# Minibinder design against a Y4mF family antitoxin

The target is a type II toxin-antitoxin system Y4mF family antitoxin from Bacteroidota.

Target sequence: MDKKALGNSIRERRKFLKITQEDLADIAEVSERTLRSIEKGEANPELDSLLKICEVLGMSIDINVIK

Starting binder sequence: PSSEESRLFRRIFYALLNDDDAALDRNLDRLARAIARRTDDEEEAERIVEALAVSQLRRSGIPPSADFLRKLYLSRRVVVRRYRRARRARRAAQ

Structure prediction before any mutation:
């Protein structure tokens, strides 16, 4: 999964949950600019920022062995 | 919780059910401002929002999906965050 696909997954989950970027960023304690960059696939975010956003959205990050 | 607060939360609840994004956003703001007019204590604001959600969920009789519960939980958190802004704006105007 590349950054664009990851960002789109986050954006689509956020929209499904009916929360704005501004409110999500505030709740997750990340900057709104950081969240927008992540959603666009243009960020190389700190892992903490990504984990905070995913936790609020009820998403997990899984690491798998490539088959 | 006041009758105004109950009415506003009911509007939020049904805006979520009806996918009415404009009504959701409007009533999140209205509820946050209403609570900010009544209290400066954020813990009290959190208790008010929680009580509103429990009461509305019980009153509705709708068996909630996990997704709806998360939407409702996030709406509660949004109200509290917007309450902080409304409280800050009122303090700045003093």
């Amino acid at each position: 999964m590349d950054k664009k696909a990851l960002g789109n997954s986050i954006r689509e989950r956020r929209k499904f949950l009916k929360i704005t970027q501004e409110d999500l960023a505030d709740i997750a304690e990340v900057s709104e600019r950081t969240l927008r960059s992540i959603e666009k696939g243009e960020a190389n975010p700190e892992l903490d920022s990504l984990l905070k956003i995913c936790e609020v959205l009820g998403m997990s990050i899984d690491i798998n062995v490539i088959k | 919780p006041s009758s105004e607060e109950s009415r506003l939360f009911r509007r939020i609840f049904y805006a979520l059910l009806n996918d009415d994004d404009a009504a959701l956003d409007r009533n999140l703001d209205r509820l946050a401002r209403a609570i900010a007019r009544r209290t400066d204590d954020e813990e009290e604001a959190e208790r008010i929002v929680e009580a509103l959600a429990v009461s509305q969920l019980r009153r509705s009789g709708i068996p909630p999906s996990a997704d709806f519960l998360r939407k409702l939980y996030l709406s509660r958190r949004v109200v509290v965050r917007r309450y902080r802004r409304a409280r800050r704006a009122r303090r700045a105007a003093q």

All structures here are computed models, and all binding outcomes are predictions drawn from them, not measurements.

## Round 1: Val78→Tyr

Val78, on the binder's helix 4, rests against target Ile19 and Asp23. With tyrosine there, predicted binding is far weaker. No reliable bound arrangement emerges, possibly because the ring is too bulky for a space that suits valine. The starting design remains the running best.

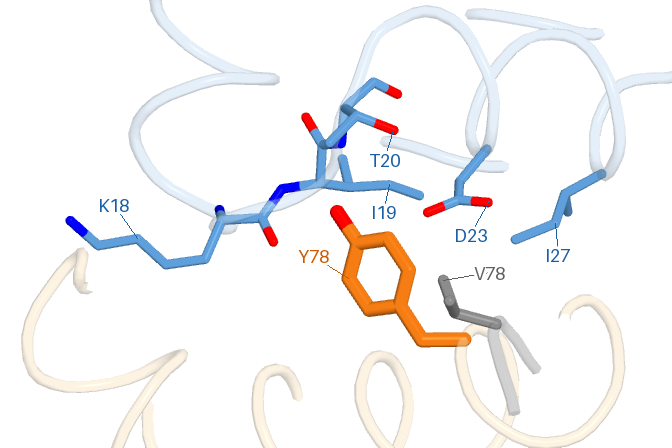
Val78→Tyr overlaid on the earlier pose, with the old side chain gray, the new one orange and target residues, including Ile19 and Asp23, blue. Only one of the repeated predictions is pictured each time, with dashes for its possible hydrogen bonds; some don't hold up in repeat predictions, and the text doesn't count them.

## Round 2: Asp21→Gln, Arg70→Gln, Val78→Gly

Asp21 on helix 2 forms a salt bridge with target Lys18. Arg70 on helix 4 touches target Leu17 and Gly58 and hydrogen-bonds to the Val56 backbone, while Val78 meets target Ile19 and Asp23. Predicted binding weakens sharply, and the binder cannot be placed with confidence. Losing a charge pair and valine's packing could both contribute.

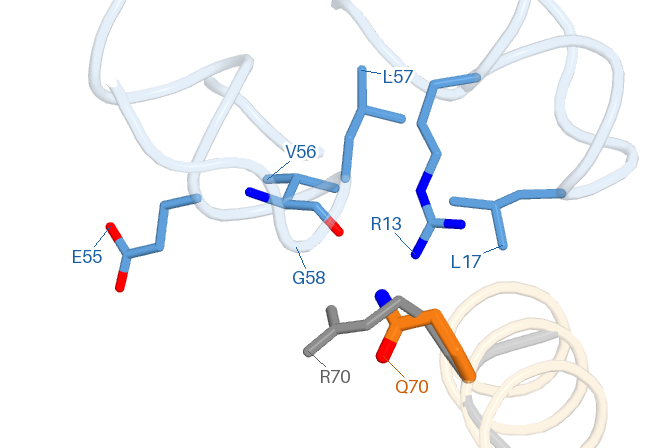
Arg70→Gln overlaid on the earlier pose, near target Arg13, Leu17 and Val56.

## Round 3: Leu74→Lys

Leu74 on helix 4 leans on target Leu17. Lysine leaves predicted binding about the same, and the change is not kept. The binder docks differently, with Lys74 making no lasting contact, so this says little about whether the original site tolerates a charge.

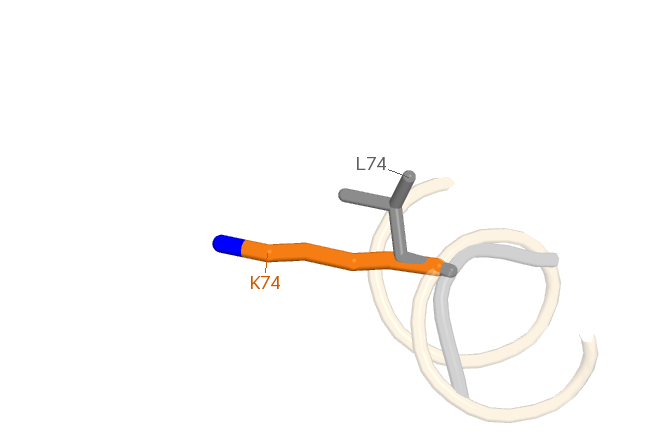
Leu74→Lys, with the earlier binder superimposed on the variant's pose.

## Round 4: Asp67→His, Arg77→Tyr, Arg82→Glu

Along helix 4, Asp67 pairs with target Arg13 and touches Phe16, Arg77 lies against target Ile27, and Arg82 pairs with target Asp23. The variant is predicted to bind much more weakly and has no dependable pose. Glu82 may repel target Asp23, though its effect cannot be separated from the others.

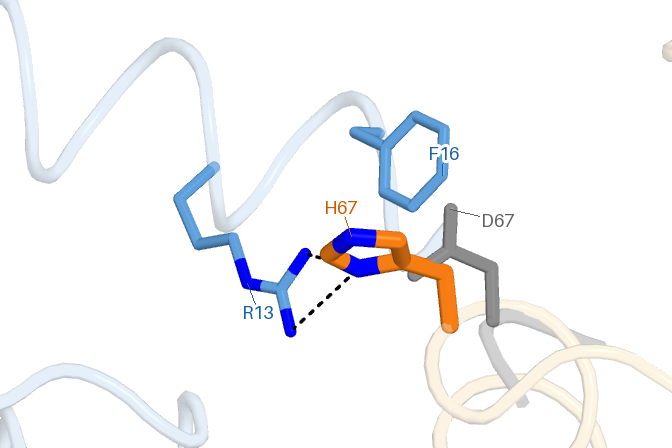
Asp67→His beside target Arg13 and Phe16.

## Round 5: Asp67→Leu, Arg81→Tyr

Asp67 contacts target Arg13 and Phe16. Arg81, also on helix 4, holds target Asp26 through packing, a salt bridge and a backbone hydrogen bond. Far weaker predicted binding follows, with the binder's placement uncertain. Removing two salt bridges at once is a plausible cause.

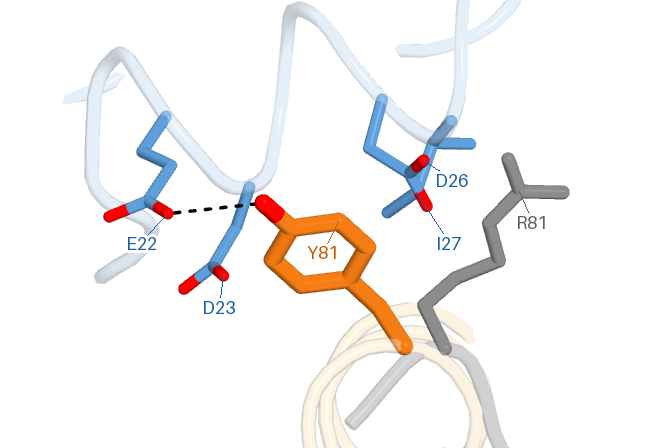
Arg81→Tyr near target Asp23, Asp26 and Ile27.

## Round 6: Leu74→Val, Arg77→Leu

Leu74 touches target Leu17, and Arg77 touches target Ile27. Together the changes make predicted binding far stronger, and this design becomes the running best. Val74 now sits against target Ile19, while Leu77 keeps the Ile27 contact. Leucine probably suits that nonpolar partner better than charged arginine, and the shorter valine may help the helix settle, but neither change is tested alone.

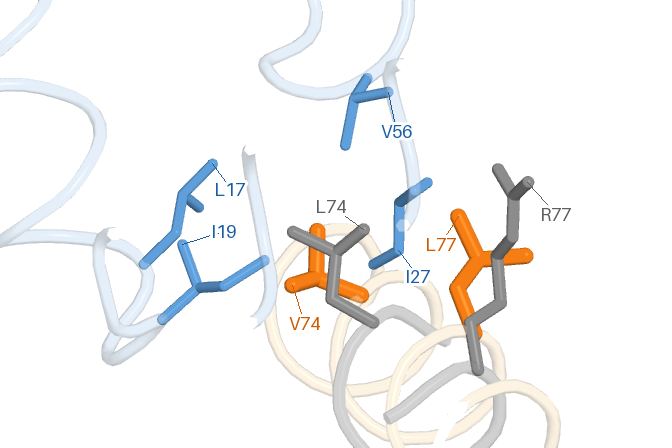
Leu74→Val and Arg77→Leu among target Leu17, Ile19, Ile27 and Val56.

## Round 7: Arg70→Trp, Arg82→Tyr

Arg70 lies near the target's positive Arg13, touches Leu17 and hydrogen-bonds to the backbone of Glu55 and Val56. Arg82 pairs with target Asp23. Predicted binding is much weaker than for the running best, and no convincing complex forms. Tyrosine cannot keep the salt bridge, and tryptophan may fit poorly against the target backbone.

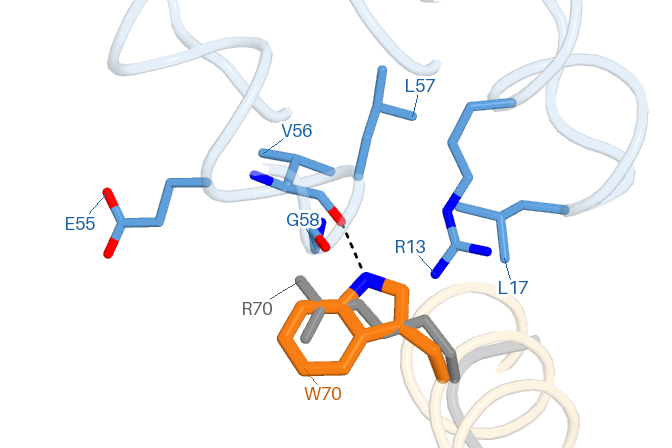
Arg70→Trp near target Arg13, Leu17, Glu55 and Val56.

## Round 8: Asp21→Ala, Arg70→Tyr, Arg81→Tyr

Asp21 pairs with target Lys18, and Arg70 contacts target Leu17, Glu55 and Val56. Arg81 forms salt bridges with target Asp26 and Glu29 and backbone hydrogen bonds with Asp26 and Ile27. The combination weakens predicted binding. The binder shifts to a pose in which none of the new residues steadily engages the target, perhaps because the lost charge pairs helped orient it.

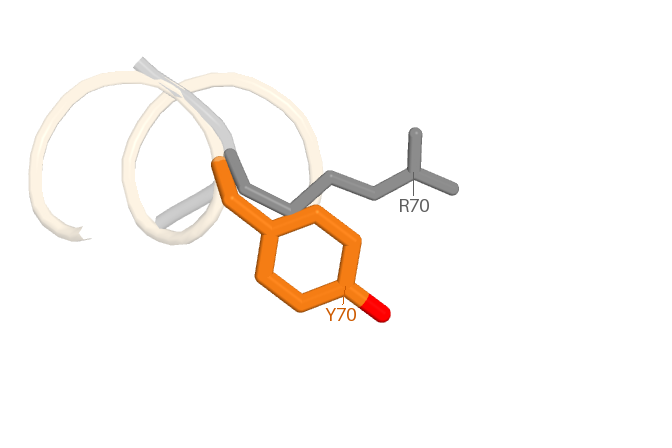
Arg70→Tyr, with the earlier binder superimposed on the variant's pose.

## Round 9: Arg81→Leu, Arg82→Lys, Arg85→Ala

These helix 4 arginines face acidic target residues: Arg81 pairs with Asp26 and Glu29, Arg82 with Asp23, and Arg85 with Asp23 and Asp26. Binding is predicted to be weaker. The binder sits differently, and all three positions lose their partners. A lone lysine probably cannot hold this acidic patch as the arginine cluster does.

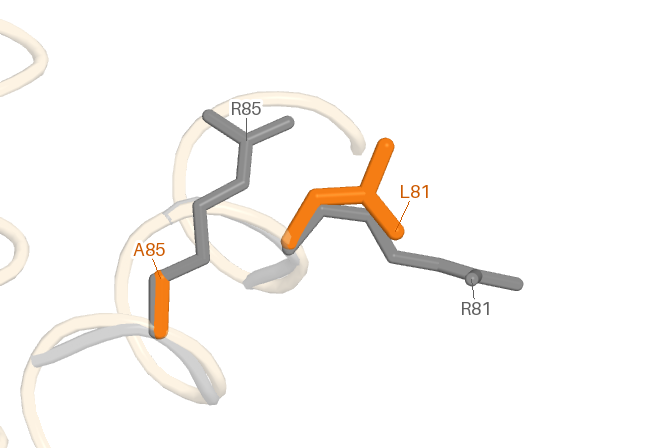
Arg81→Leu and Arg85→Ala, with the earlier binder superimposed on the variant's pose.

## Round 10: Arg81→Ser

Arg81 reaches target Asp26, Ile27 and Glu29. Serine strengthens predicted binding and joins the running best. Ser81 hydrogen-bonds to target Asp26. The contacts alone do not explain why giving up salt bridges helps, though a small polar residue may relieve crowding beside binder Arg82 and Arg85.

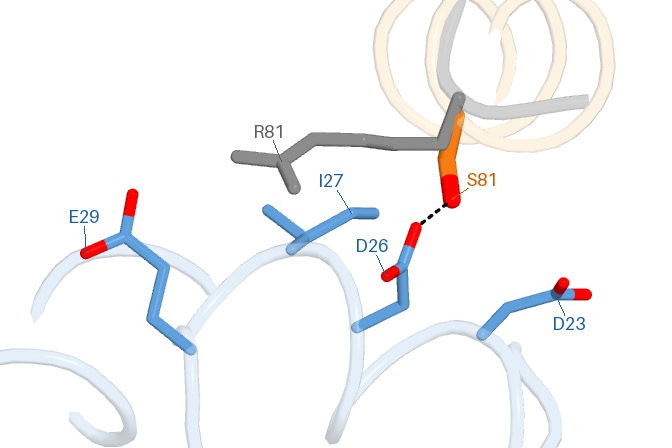
Arg81→Ser near target Asp26, Ile27 and Glu29.

## Round 11: Leu24→Val, Ser81→Tyr

Leu24 on helix 2 lies against target Lys18, and Ser81 hydrogen-bonds to target Asp26. This pair gives far weaker predicted binding. The pose changes, leaving neither new residue in stable contact. Shorter reach toward Lys18 or extra bulk at position 81 could be responsible.

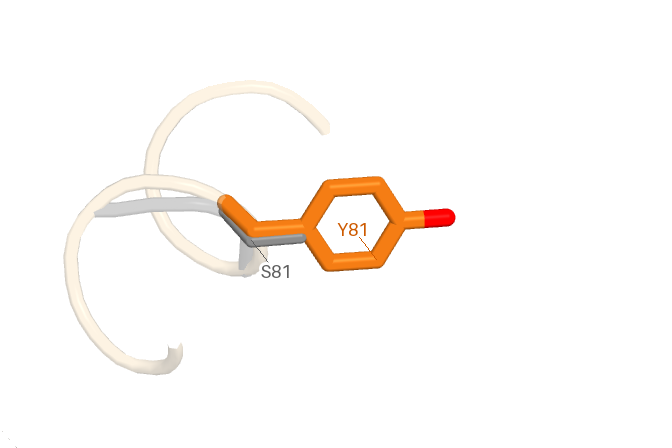
Ser81→Tyr, with the earlier binder superimposed on the variant's pose.

## Round 12: Glu50→Leu, Arg70→Tyr, Ser81→Tyr

Glu50 on helix 3 has no regular target partner. Arg70 sits near target Arg13 and contacts Leu17, Glu55, Val56 and Gly58, while Ser81 bonds to target Asp26. Predicted binding is essentially unchanged, so the running best stands.

Leu50 likewise finds no partner. Tyr70 nestles against target Leu17, Leu57 and Gly58 and hydrogen-bonds to the backbone of Val56 and Gly58. Tyr81 touches target Asp26 and Ile27 without serine's hydrogen bond. Both rings can therefore fit, and gains and losses may cancel.

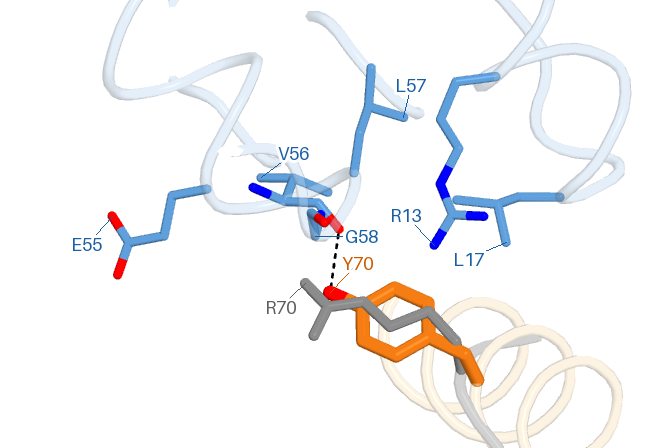
Arg70→Tyr near target Leu17, Val56, Leu57 and Gly58.

## Round 13: Arg33→Gln, Leu57→Val, Arg70→Tyr

The binder's Arg33 on helix 2 and Leu57 on helix 3 make no persistent target contact. Arg70 touches target Leu17 and Gly58 and bonds to the Glu55 and Val56 backbone, close to Arg13. Predicted binding is stronger, and all three changes carry forward.

Tyr70 lies against target Leu17, Leu57 and Gly58 and hydrogen-bonds to the backbone of Glu55, Val56 and Gly58. It plausibly helps by adding packing and removing a positive charge near target Arg13. Gln33 and Val57 gain no contacts, but could contribute indirectly.

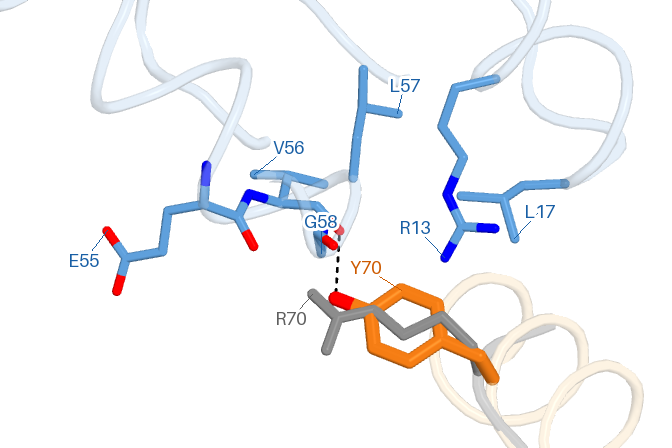
Arg70→Tyr with target Arg13, Leu17 and Glu55 through Gly58.

## Round 14: Arg10→Ala

Arg10 on helix 1 has no consistent contact with the target. Predicted binding holds level with alanine, and the change is not adopted. Ala10 has no partner either, which suggests that this position matters little to the interface.

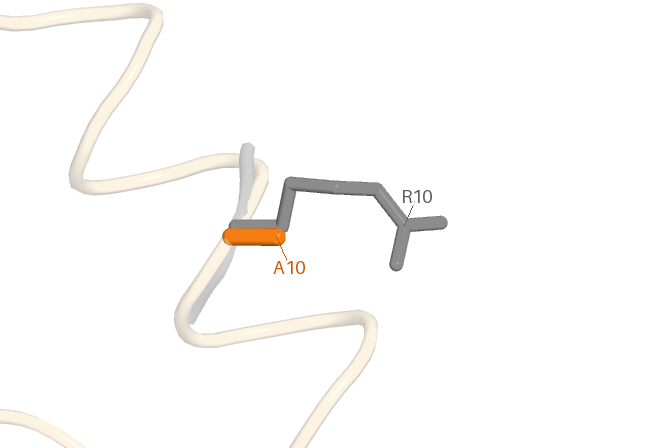
Arg10→Ala, with no target residue near enough to show.

## Round 15: Tyr70→Phe, Leu77→Tyr

Tyr70 combines packing with hydrogen bonds to the backbone of target Glu55, Val56 and Gly58, and Leu77 touches target Ile27. The result is much weaker predicted binding.

Phe70 keeps the packing but lacks the hydroxyl for those bonds, while Tyr77 still meets Ile27. Elsewhere, binder Leu16, Val78 and Ser81 lose their packing against target Lys18, Ile19 and Ile27, respectively. The missing hydroxyl, the larger ring at 77, or both may unseat the binder.

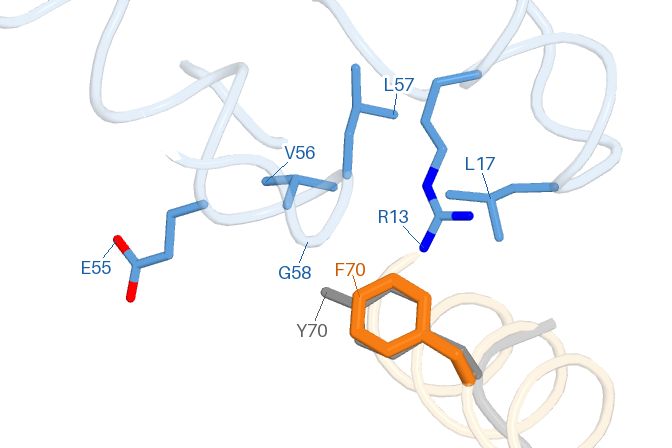
Tyr70→Phe near target Leu17 and Glu55 through Gly58.

## Round 16: Leu16→Ala, Asp19→Ser, Arg82→Leu

Leu16 on helix 1 touches target Lys18, and Asp19 in the following loop pairs with the same lysine. Arg82 pairs with target Asp23. Predicted binding becomes far weaker, with no trustworthy pose. The likely cost is stripping contacts from two separate parts of the interface at once.

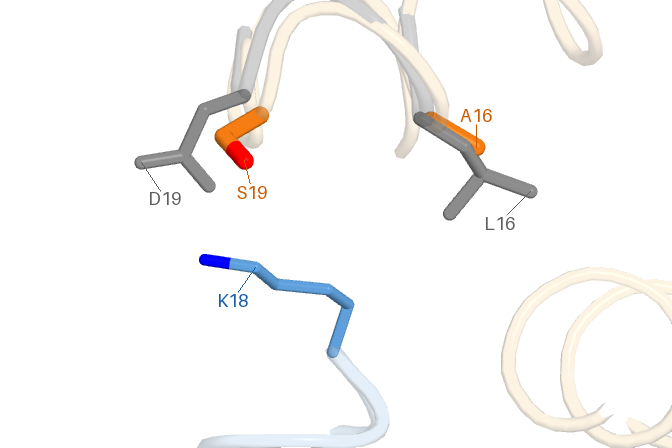
Asp19→Ser and Leu16→Ala overlaid on the earlier pose, beside target Lys18.

## Round 17: Leu77→Met

Leu77 rests on target Ile27. Methionine makes little difference to predicted binding, so leucine stays. Met77 keeps that contact, and binder Val74 picks up one with target Leu17. Either flexible, nonpolar side chain appears to serve here.

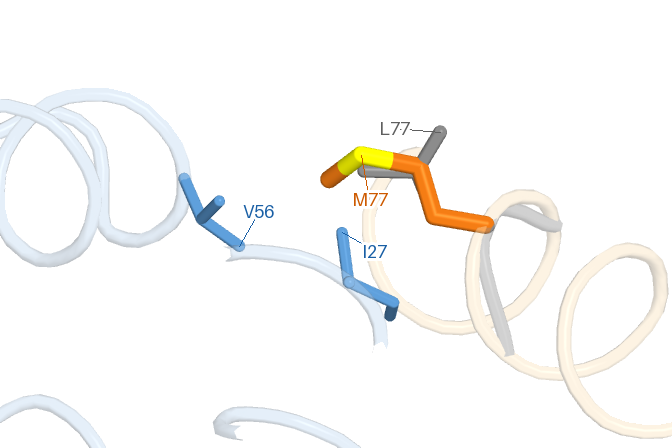
Leu77→Met near target Ile27 and Val56.

## Round 18: Asp21→Glu, Val78→Leu

Asp21 pairs with target Lys18, and Val78 sits against target Ile19 and Asp23. Lengthening both weakens predicted binding greatly, and neither change is kept. Glu21 retains the salt bridge and also presses on Lys18, but binder Leu16 loses its contact there. Leu78 touches target Asp23 and Ile27 and leaves Ile19. Even conservative additions seem able to upset a close fit.

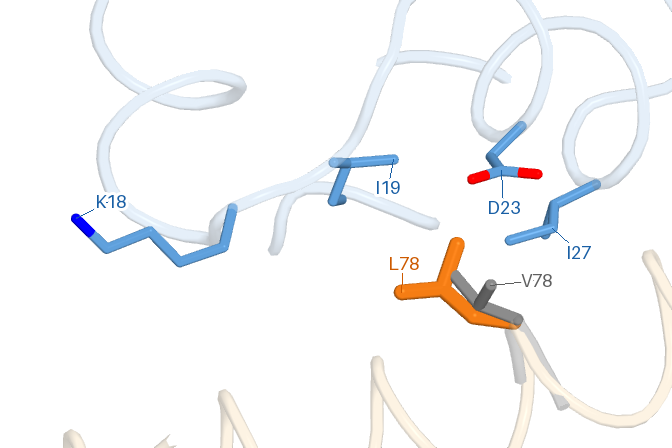
Val78→Leu near target Ile19, Asp23 and Ile27.

## The resulting design

The best design overall comes from round 13 and carries Arg33→Gln, Leu57→Val, Arg70→Tyr, Leu74→Val, Arg77→Leu and Arg81→Ser. Its predicted binding is far stronger than that of the start, and its interface is modeled with confidence.

Final binder sequence: PSSEESRLFRRIFYALLNDDDAALDRNLDRLAQAIARRTDDEEEAERIVEALAVSQVRRSGIPPSADFLYKLYVSRLVVVSRYRRARRARRAAQ

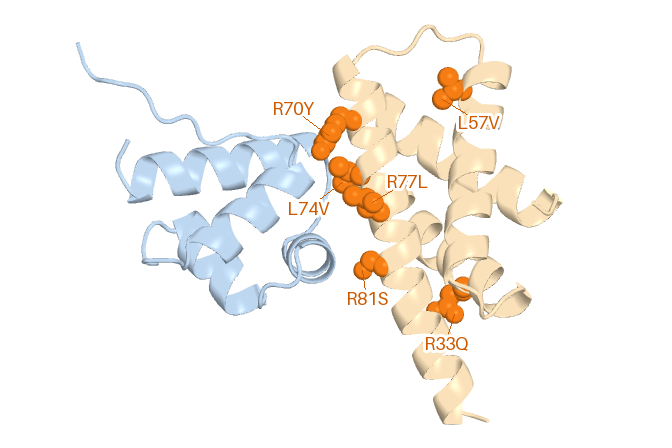
The whole final complex, with the target pale blue, the binder pale orange and side chains that differ from the start as orange spheres.

## What this target wants from a binder

The predictions favor an interface carried by helix 4, with a nonpolar center of modest size: Val74 and Val78 against target Ile19, and leucine or methionine at 77 against target Ile27. At 70 they favor tyrosine, whose ring packs against target Leu17 and Leu57 while its hydroxyl reaches the target backbone. Nearby, binder Asp67 and Lys71 cover target Phe16.

Complementary charges flank this center. Binder Arg82, Arg84 and Arg85 meet the acidic patch of target Asp23 and Asp26, with serine preferred over arginine at 81. Target Lys18 is held by salt bridges from binder Asp19 and Asp21 and by packing from Leu16 and Leu24.

The clearest thing to avoid is tyrosine at 78. On the evidence of combined changes only, the predictions also disfavor glycine or leucine at 78, tyrosine at 77, glutamine, phenylalanine or tryptophan at 70, replacing Asp67 or Arg82, and altering the binder residues around target Lys18.